# Fitting a Minibinder to an RNase A-like Domain

A protein surface rich in arginine and lysine poses a problem of placement. Acidic partners are attracted to it, but charged groups give up water reluctantly, and attraction alone does not define a binding geometry. The site considered here belongs to an RNase A-like domain-containing protein from Pantoea, and its partner is a minibinder of 70 residues.

Target sequence: MAPLWRLQATRTVRVAAVRSGRINLAVHEALAGSTGGHTLERHIGKTAEELVARLERRPSLYATSSFRTVNEAEQLISRVIRDNSHQIEMWVKHLPPGMNAKMELERIFATQTGIMIRRGSPDVIRCYRVRLVLRFEQWHGKLYFILTAFPKA

Starting binder sequence: SLEDYEDFEDVSSEAFTKVINDFFDAFDKRMASSSSSSEKKELKEIEEDFMDAIEDNNYRRMLKLLRKAQ

Backbone model:
């Protein structure tokens, strides 16, 4: 097992790099490789018609959503990460041996975060939440990257 | 189906996190070891389904898809 101080130092540095309140989705998703990084493709700038089309292509999907712009998504995601930075650090420090970890975070906002469409309904639903799934990847030089993020009602 | 859609409020954050981790560990291993383009395509379709299940917060479907990836 690597010394605790070495693991802690590595994790703290990468979390601190995100704490400045700015993330870059393109960078985070490029680091995901084949395993994820789906926010840009699926959840940015989609019209209601595009969301309906996605539901038609994906029969098992009940609902889908989109942020308005990449800049808004990055700001909202950065707020979720910053507000939970202590929880993220504690979670990473207590990872079981041999486990890569994912963390799900959710935050309610006072302003609209995006739109959502549900299967079987034409209604465009205003979203006020953001759900974020982080993936921990020690050997990619970062503690985590964004596996996916999307607004929720 | 309604069963595949249901959000399990009893599902802990740790349980949800574990299924996601197990899926991508299995997926990564099979993608790296596969020499078949048709198997890789099938695995990518399973991964897309898994991301949909995350989006719907559908723990039961995530478990089914984990089994397919293993």

Every structure and outcome reflects a computed view of the interface rather than a laboratory measurement. Each round applies mutations to the working design, the best binder so far.

## The helical contact face

Once F24E and D56E are introduced in round 1, the binder is predicted to become weaker. Binder F24 originally rests against target T35, K102 and L147, while binder D56 hydrogen-bonds to the target backbone at Y62 and A63. The variant has no reliable placement. Charging a nonpolar contact or lengthening a backbone-binding side chain could each be responsible.

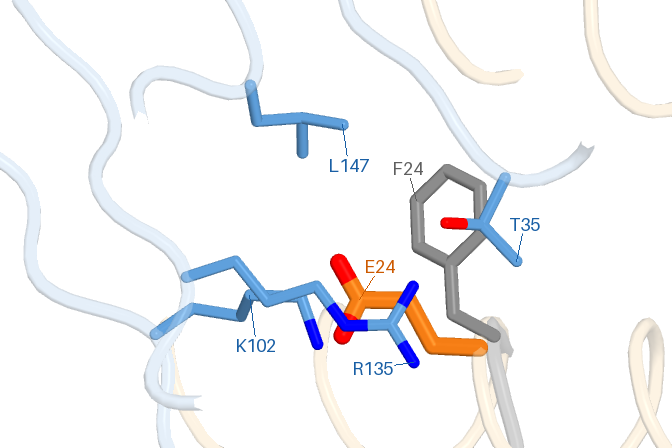
F24E overlaid on the earlier pose, with the old side chain gray, the new one orange, and target T35, K102 and L147 blue. Throughout, dashed lines are the polar contacts of just the one model drawn; a bond that most other predictions lack is treated as absent in the text.

Predicted affinity following N21Y, E55N and R61K in round 2 decreases. Binder N21 hydrogen-bonds to target N100 and K102, binder E55 pairs with target R54, and binder R61 touches target S60. The new contacts are uncertain, but asparagine cannot preserve that salt bridge.

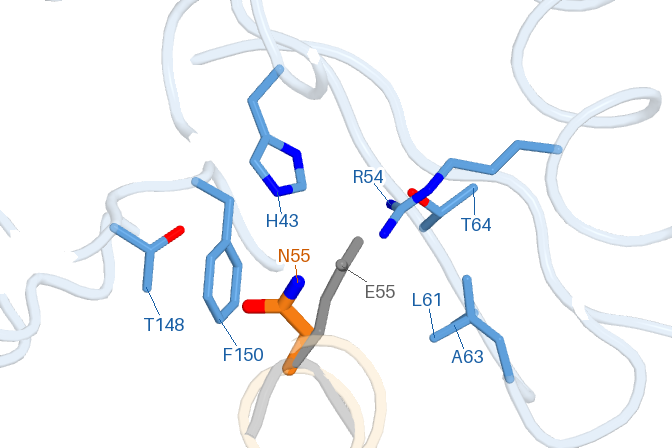
E55N overlaid near target H43, R54 and T64.

If F24M, M51Q and I54H are tested together, as in round 3, they should come out behind the working design. Binder M51 lies against target L147 and T148, which binder I54 grazes. No dependable complex emerges, perhaps because this patch gains polar groups while losing the F24 ring.

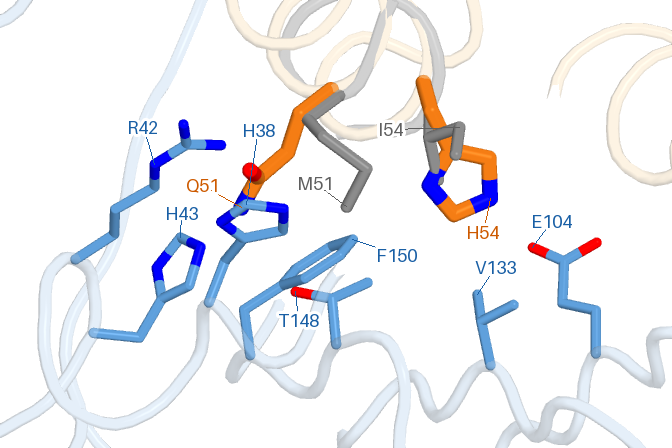
M51Q and I54H overlaid near target H38, T148 and F150.

Introduced in round 4, I54F and R61S produce a predicted loss in binding. Binder I54 only brushes target V133, L147, T148 and F150, yet the variant cannot be placed confidently. The ring may fit poorly, or shortening binder R61 may sacrifice its contact with target S60.

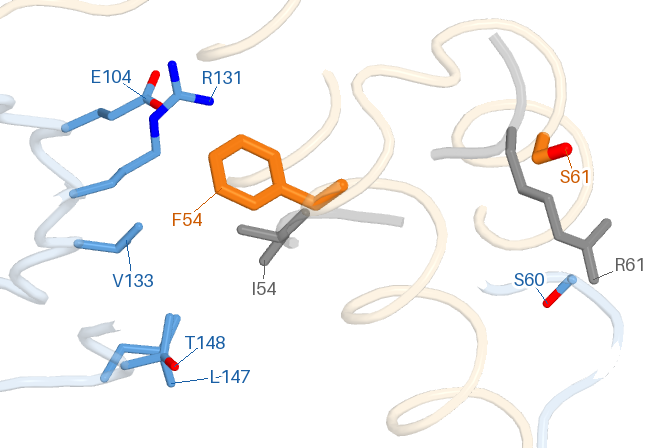
I54F and R61S overlaid near target S60, V133 and L147.

With F24R, F27E and M51Q in round 5, the modelled binder becomes weaker. Binder F27 only skims target S34, but binder F24 and M51 both cover target L147. Removing that nonpolar cover may explain why no clear arrangement results.

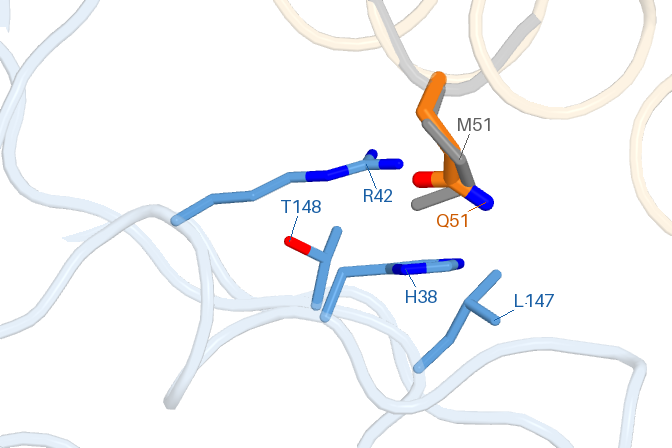
M51Q overlaid near target H38, L147 and T148.

Following F27W, M51Y, E55D and N57L in round 6, computed affinity falls. Binder E55 hydrogen-bonds to target H43 and T64, and binder N57 to target R131. The new geometry is unresolved, though aspartate has less reach, leucine lacks a polar group, and the larger rings may crowd the interface.

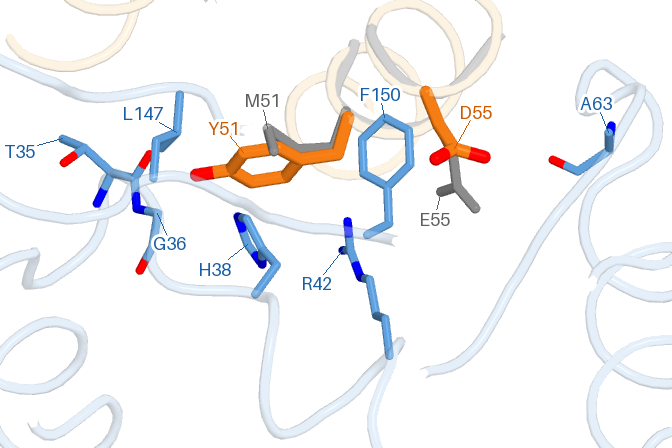
E55D and M51Y overlaid near target H38, L147 and F150.

## The target's arginines and exposed backbone

The round 7 combination, F27L, D52N and D56E, should finish behind the working design. Binder D52 forms salt bridges with target R54 and R58, which neutral asparagine cannot retain, and binder D56 is lengthened again. With no trustworthy pose, the cause stays open. The starting sequence remains the working design.

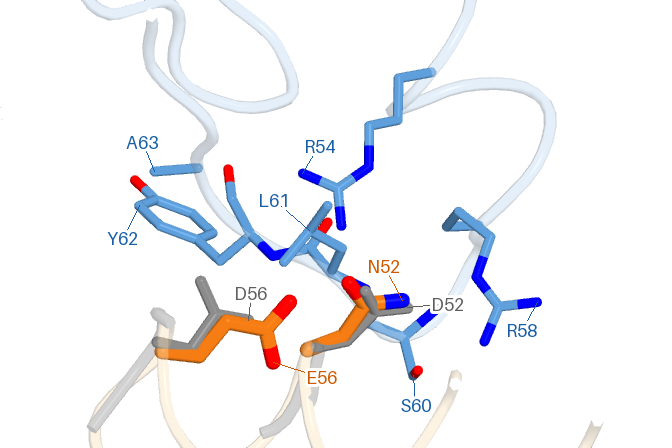
D56E and D52N overlaid near target R54, R58 and Y62.

In round 8, F16R and D52E produce a large predicted gain in binding, and both are carried forward. Where binder F16 hardly reaches target E104, R16 forms a salt bridge, despite the nearby positive charge of target R131. Binder E52 keeps the bridge to target R58 but loses that to R54. Binder I54 settles onto target F150, while binder E55 exchanges target L61 and T64 for a backbone hydrogen bond to K152. The new charge pair plausibly contributes, although neither mutation is isolated.

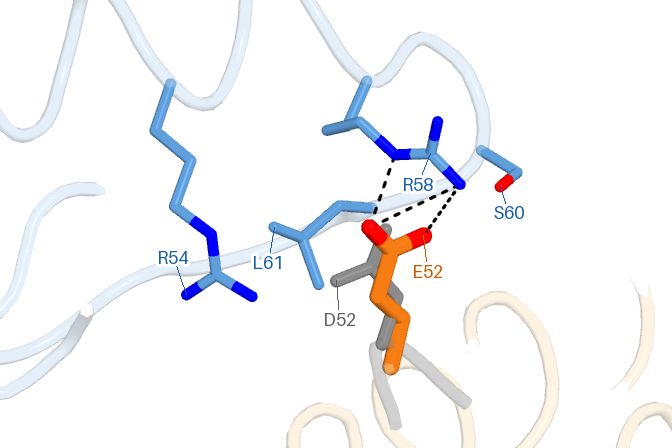
D52E beside target R54, R58 and L61.

Once F8H, N21K and D56K enter in round 9, the binder is expected to become far weaker. Binder F8 has no steady partner, but binder N21 and D56 both hydrogen-bond to target backbone. No convincing complex forms, possibly because the lysines disrupt these bonds and face an already basic surface.

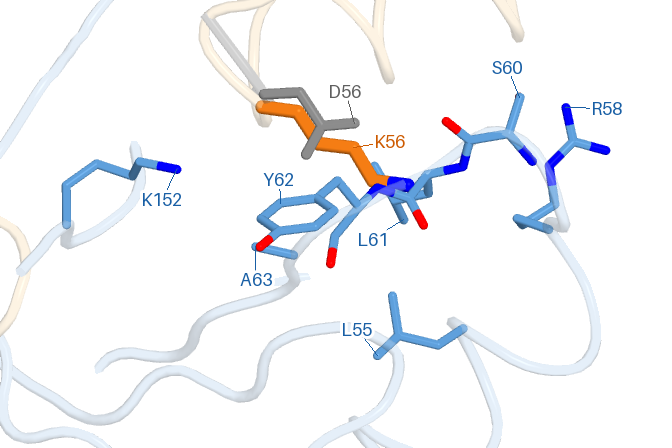
D56K overlaid near target Y62, A63 and K152.

Predicted affinity after F8V, I20H, E48D and E55V in round 10 drops sharply. Binder I20 contacts target K102 and V133, binder E48 pairs with target R42 and R58, and binder E55 with target R54. The variant's placement is uncertain, and both packing and charge pairing may suffer.

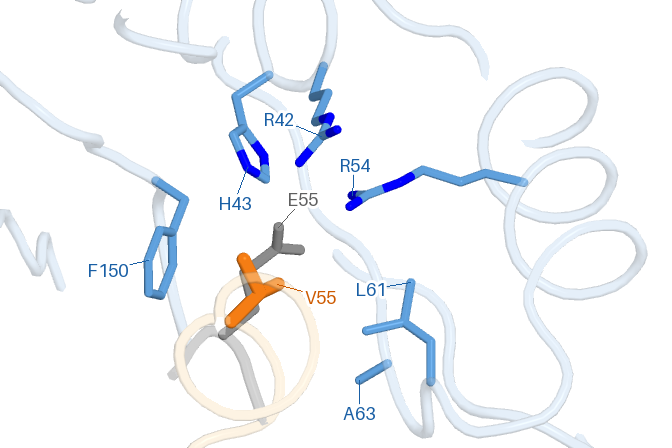
E55V overlaid near target H43, R54 and F150.

Tested in round 11, F8Q, D49F, E52Q and D56P should come out far behind the working design. Binder D49 and E52 both pair with target R58 and both lose their charge. Proline also removes a hydrogen-bonding side chain and may distort the second helix, though no reliable structure shows this.

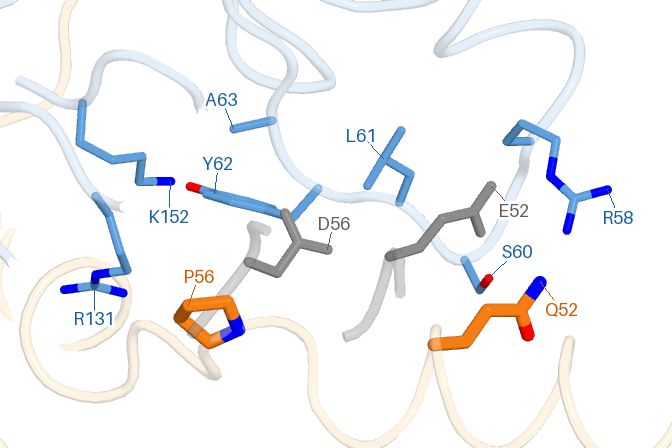
D56P and E52Q overlaid near target R58, Y62 and A63.

## The binder's loops and adjoining helices

S1Y, D4L and F24M in round 12 produce a large computed loss in binding. Binder position 1 stays unengaged, and L4 merely grazes target Y62. Binder M24 leaves target K102 and L147 for T35 and R135, while binder I54 loses target F150 and binder E55 loses target K152. This suggests that the F24 ring helps seat both helices, although the terminal mutations may contribute.

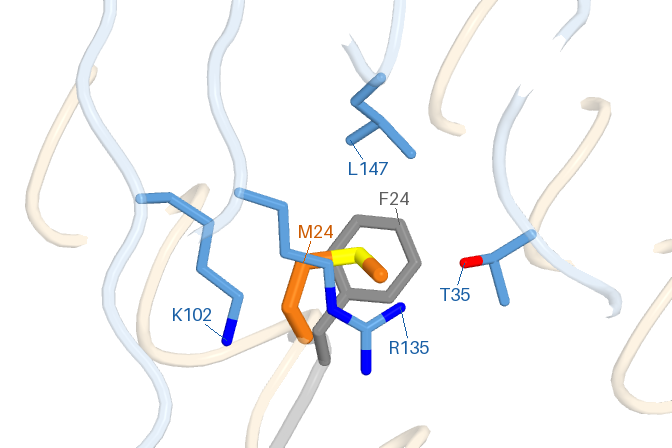
F24M beside target T35, K102, R135 and L147.

Once F8D, S13Q, D49I and D56S are introduced in round 13, the binder is predicted to become tighter, and all four are retained. Binder Q13 hydrogen-bonds to the backbone of target E104, which serine scarcely reached. Binder I49 trades a bridge with target R58 for contact with S60, while binder S56 preserves the bonds to target Y62 and A63, suggesting that charge is dispensable there. Binder position 8 still lacks a steady partner, but binder D7 and E9 gain bridges to target R118 and K152, respectively.

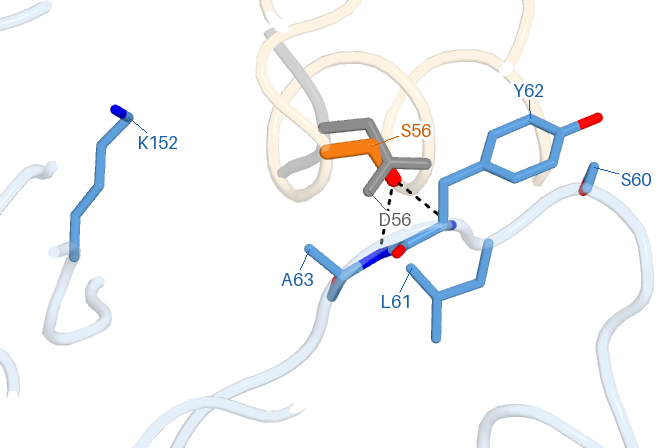
D56S beside target Y62 and A63.

Computed affinity following E3A and N57G in round 14 is about maintained, and neither is kept. Binder position 3 makes no lasting contact either way. Binder G57 gives up a hydrogen bond to target R131 and contact with K152, so these appear expendable.

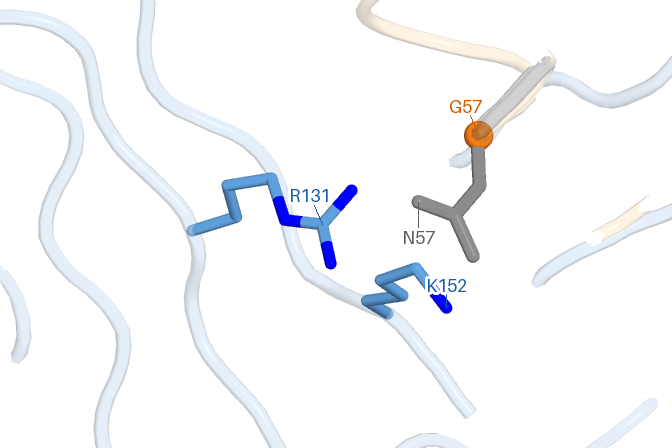
N57G beside target R131 and K152.

Y5I, N21Y and E55Y, tested in round 15, should fall far behind the working design. Binder Y5 lies against target Y62, binder N21 bonds to the backbone of target K102, and binder E55 engages target R54 and T64. The variant lacks a credible pose, perhaps because bulky tyrosines cannot reproduce those polar contacts.

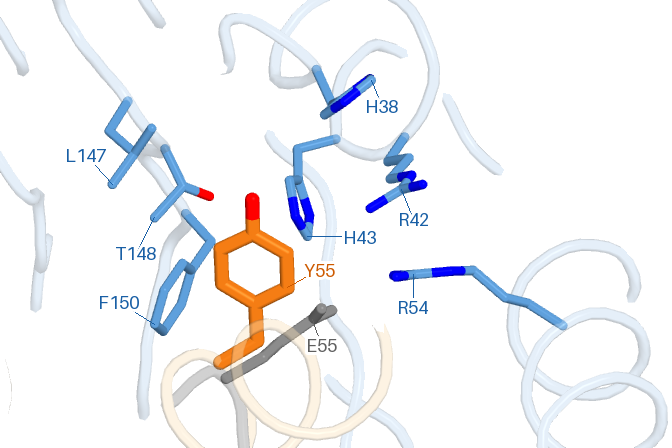
E55Y overlaid near target H43, R54 and F150.

Introduced in round 16, E9Q and R61Q produce essentially no change in predicted binding and are set aside. Binder Q9 loses salt bridges to target R129 and K152, and binder Q61 loses a marginal contact with target S60. Bridges from a presumably flexible loop may be worth little.

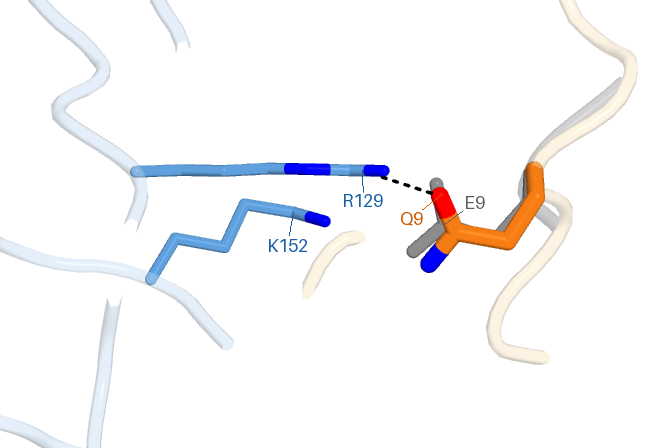
E9Q beside target R129 and K152.

## The second and third helices

With N21V, E48Q, E52L and S56M in round 17, the modelled binder becomes much weaker. Binder N21 and S56 hydrogen-bond to target backbone, while binder E48 and E52 pair with target R58. The replacement side chains cannot make these same interactions, which may be why no defined complex emerges.

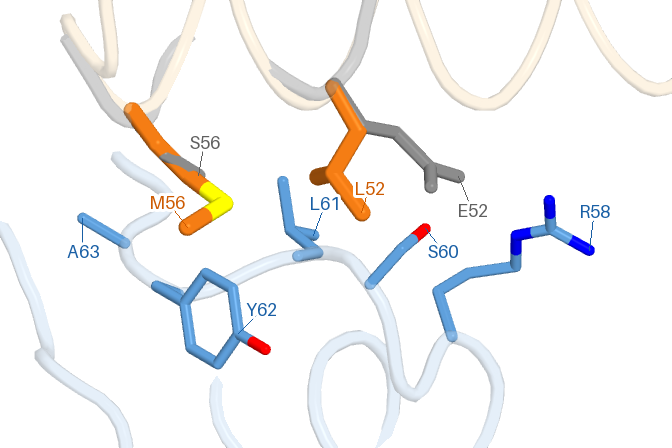
S56M and E52L overlaid near target R58, Y62 and A63.

Predicted affinity following S33A, N57G and Y59W in round 18 increases, and all three join the working design. Local contacts do not explain this: binder positions 33 and 59 have no steady partners before or after, and binder G57 loses its hydrogen bond to target R131. The effect may be indirect, since binder S1, D8 and R16 gain interactions with target Y62, R131 and E106, respectively, while some other contacts lapse.

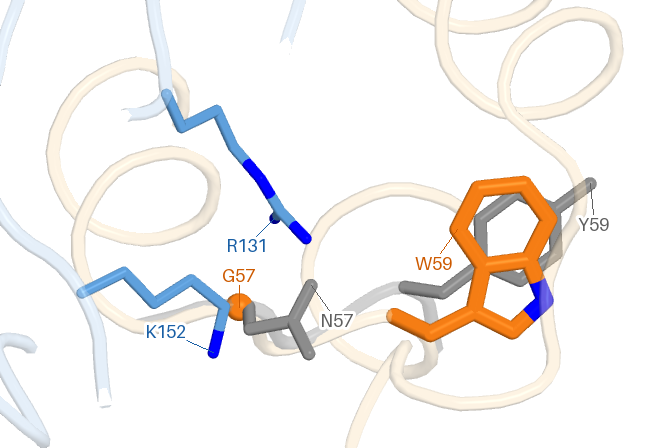
N57G and Y59W shown with target R131 and K152.

If E52D, R61G and L65A are tested, as in round 19, they should come out ahead of the working design, and they are adopted. Binder D52 keeps its bridge to target R58 and hydrogen bond to S60, and now also nestles against that serine. Binder positions 61 and 65 remain unengaged. Binder E9 regains target K152, while binder R16 and E45 lose bridges to target E106 and R58. A closer fit at position 52 is one possible explanation.

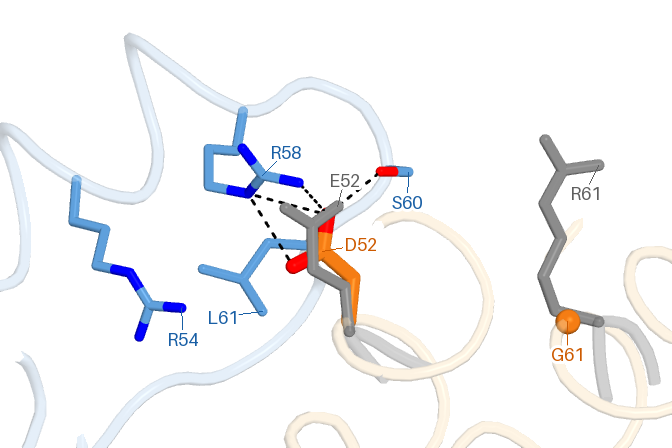
E52D and R61G shown with target R58, S60 and L61.

## What the target asks of a binder

The best design overall comes from round 19 and carries F8D, S13Q, F16R, S33A, D49I, D56S, N57G, Y59W, R61G and L65A, with position 52 restored to aspartate. Its interface is modelled with confidence, and it is predicted to bind far better than the starting design.

Final binder sequence: SLEDYEDDEDVSQEARTKVINDFFDAFDKRMAASSSSSEKKELKEIEEIFMDAIESGNWRGMLKALRKAQ

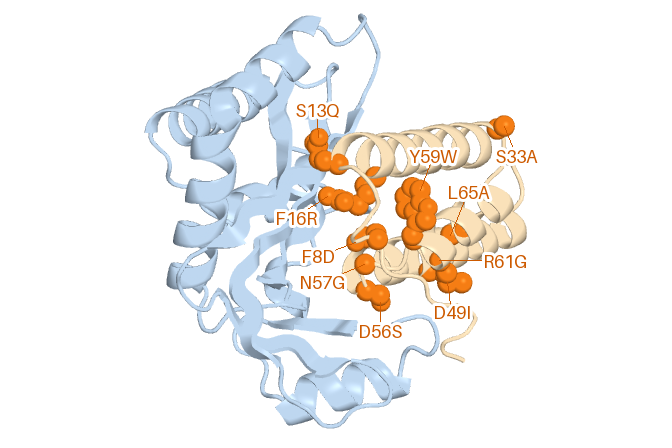
The final complex, with the target pale blue, the binder pale orange, and side chains that differ from the start as orange spheres.

On the binder's first helix, the predictions favor glutamine at 13 and arginine at 16 facing target E104, asparagine at 21 for the backbone of target K102, and isoleucine at 20 and phenylalanine at 24 for nonpolar packing. On the second helix, they favor nonpolar M51 and I54 over target L147 and F150, and acids at 48, 52 and 55 opposite target R42, R58 and R54. Either acid serves at binder position 52, while 55 remains glutamate, and 56 suits a short hydrogen-bonding residue such as serine or aspartate.

The predictions disfavor combinations that replace binder F24 or N21, make the nonpolar patch polar, neutralize the acids at 52 or 55, or put a long side chain or proline at 56. Salt bridges from binder positions 9 and 49 appear optional. Because every round combines mutations, these preferences remain inferences about individual positions.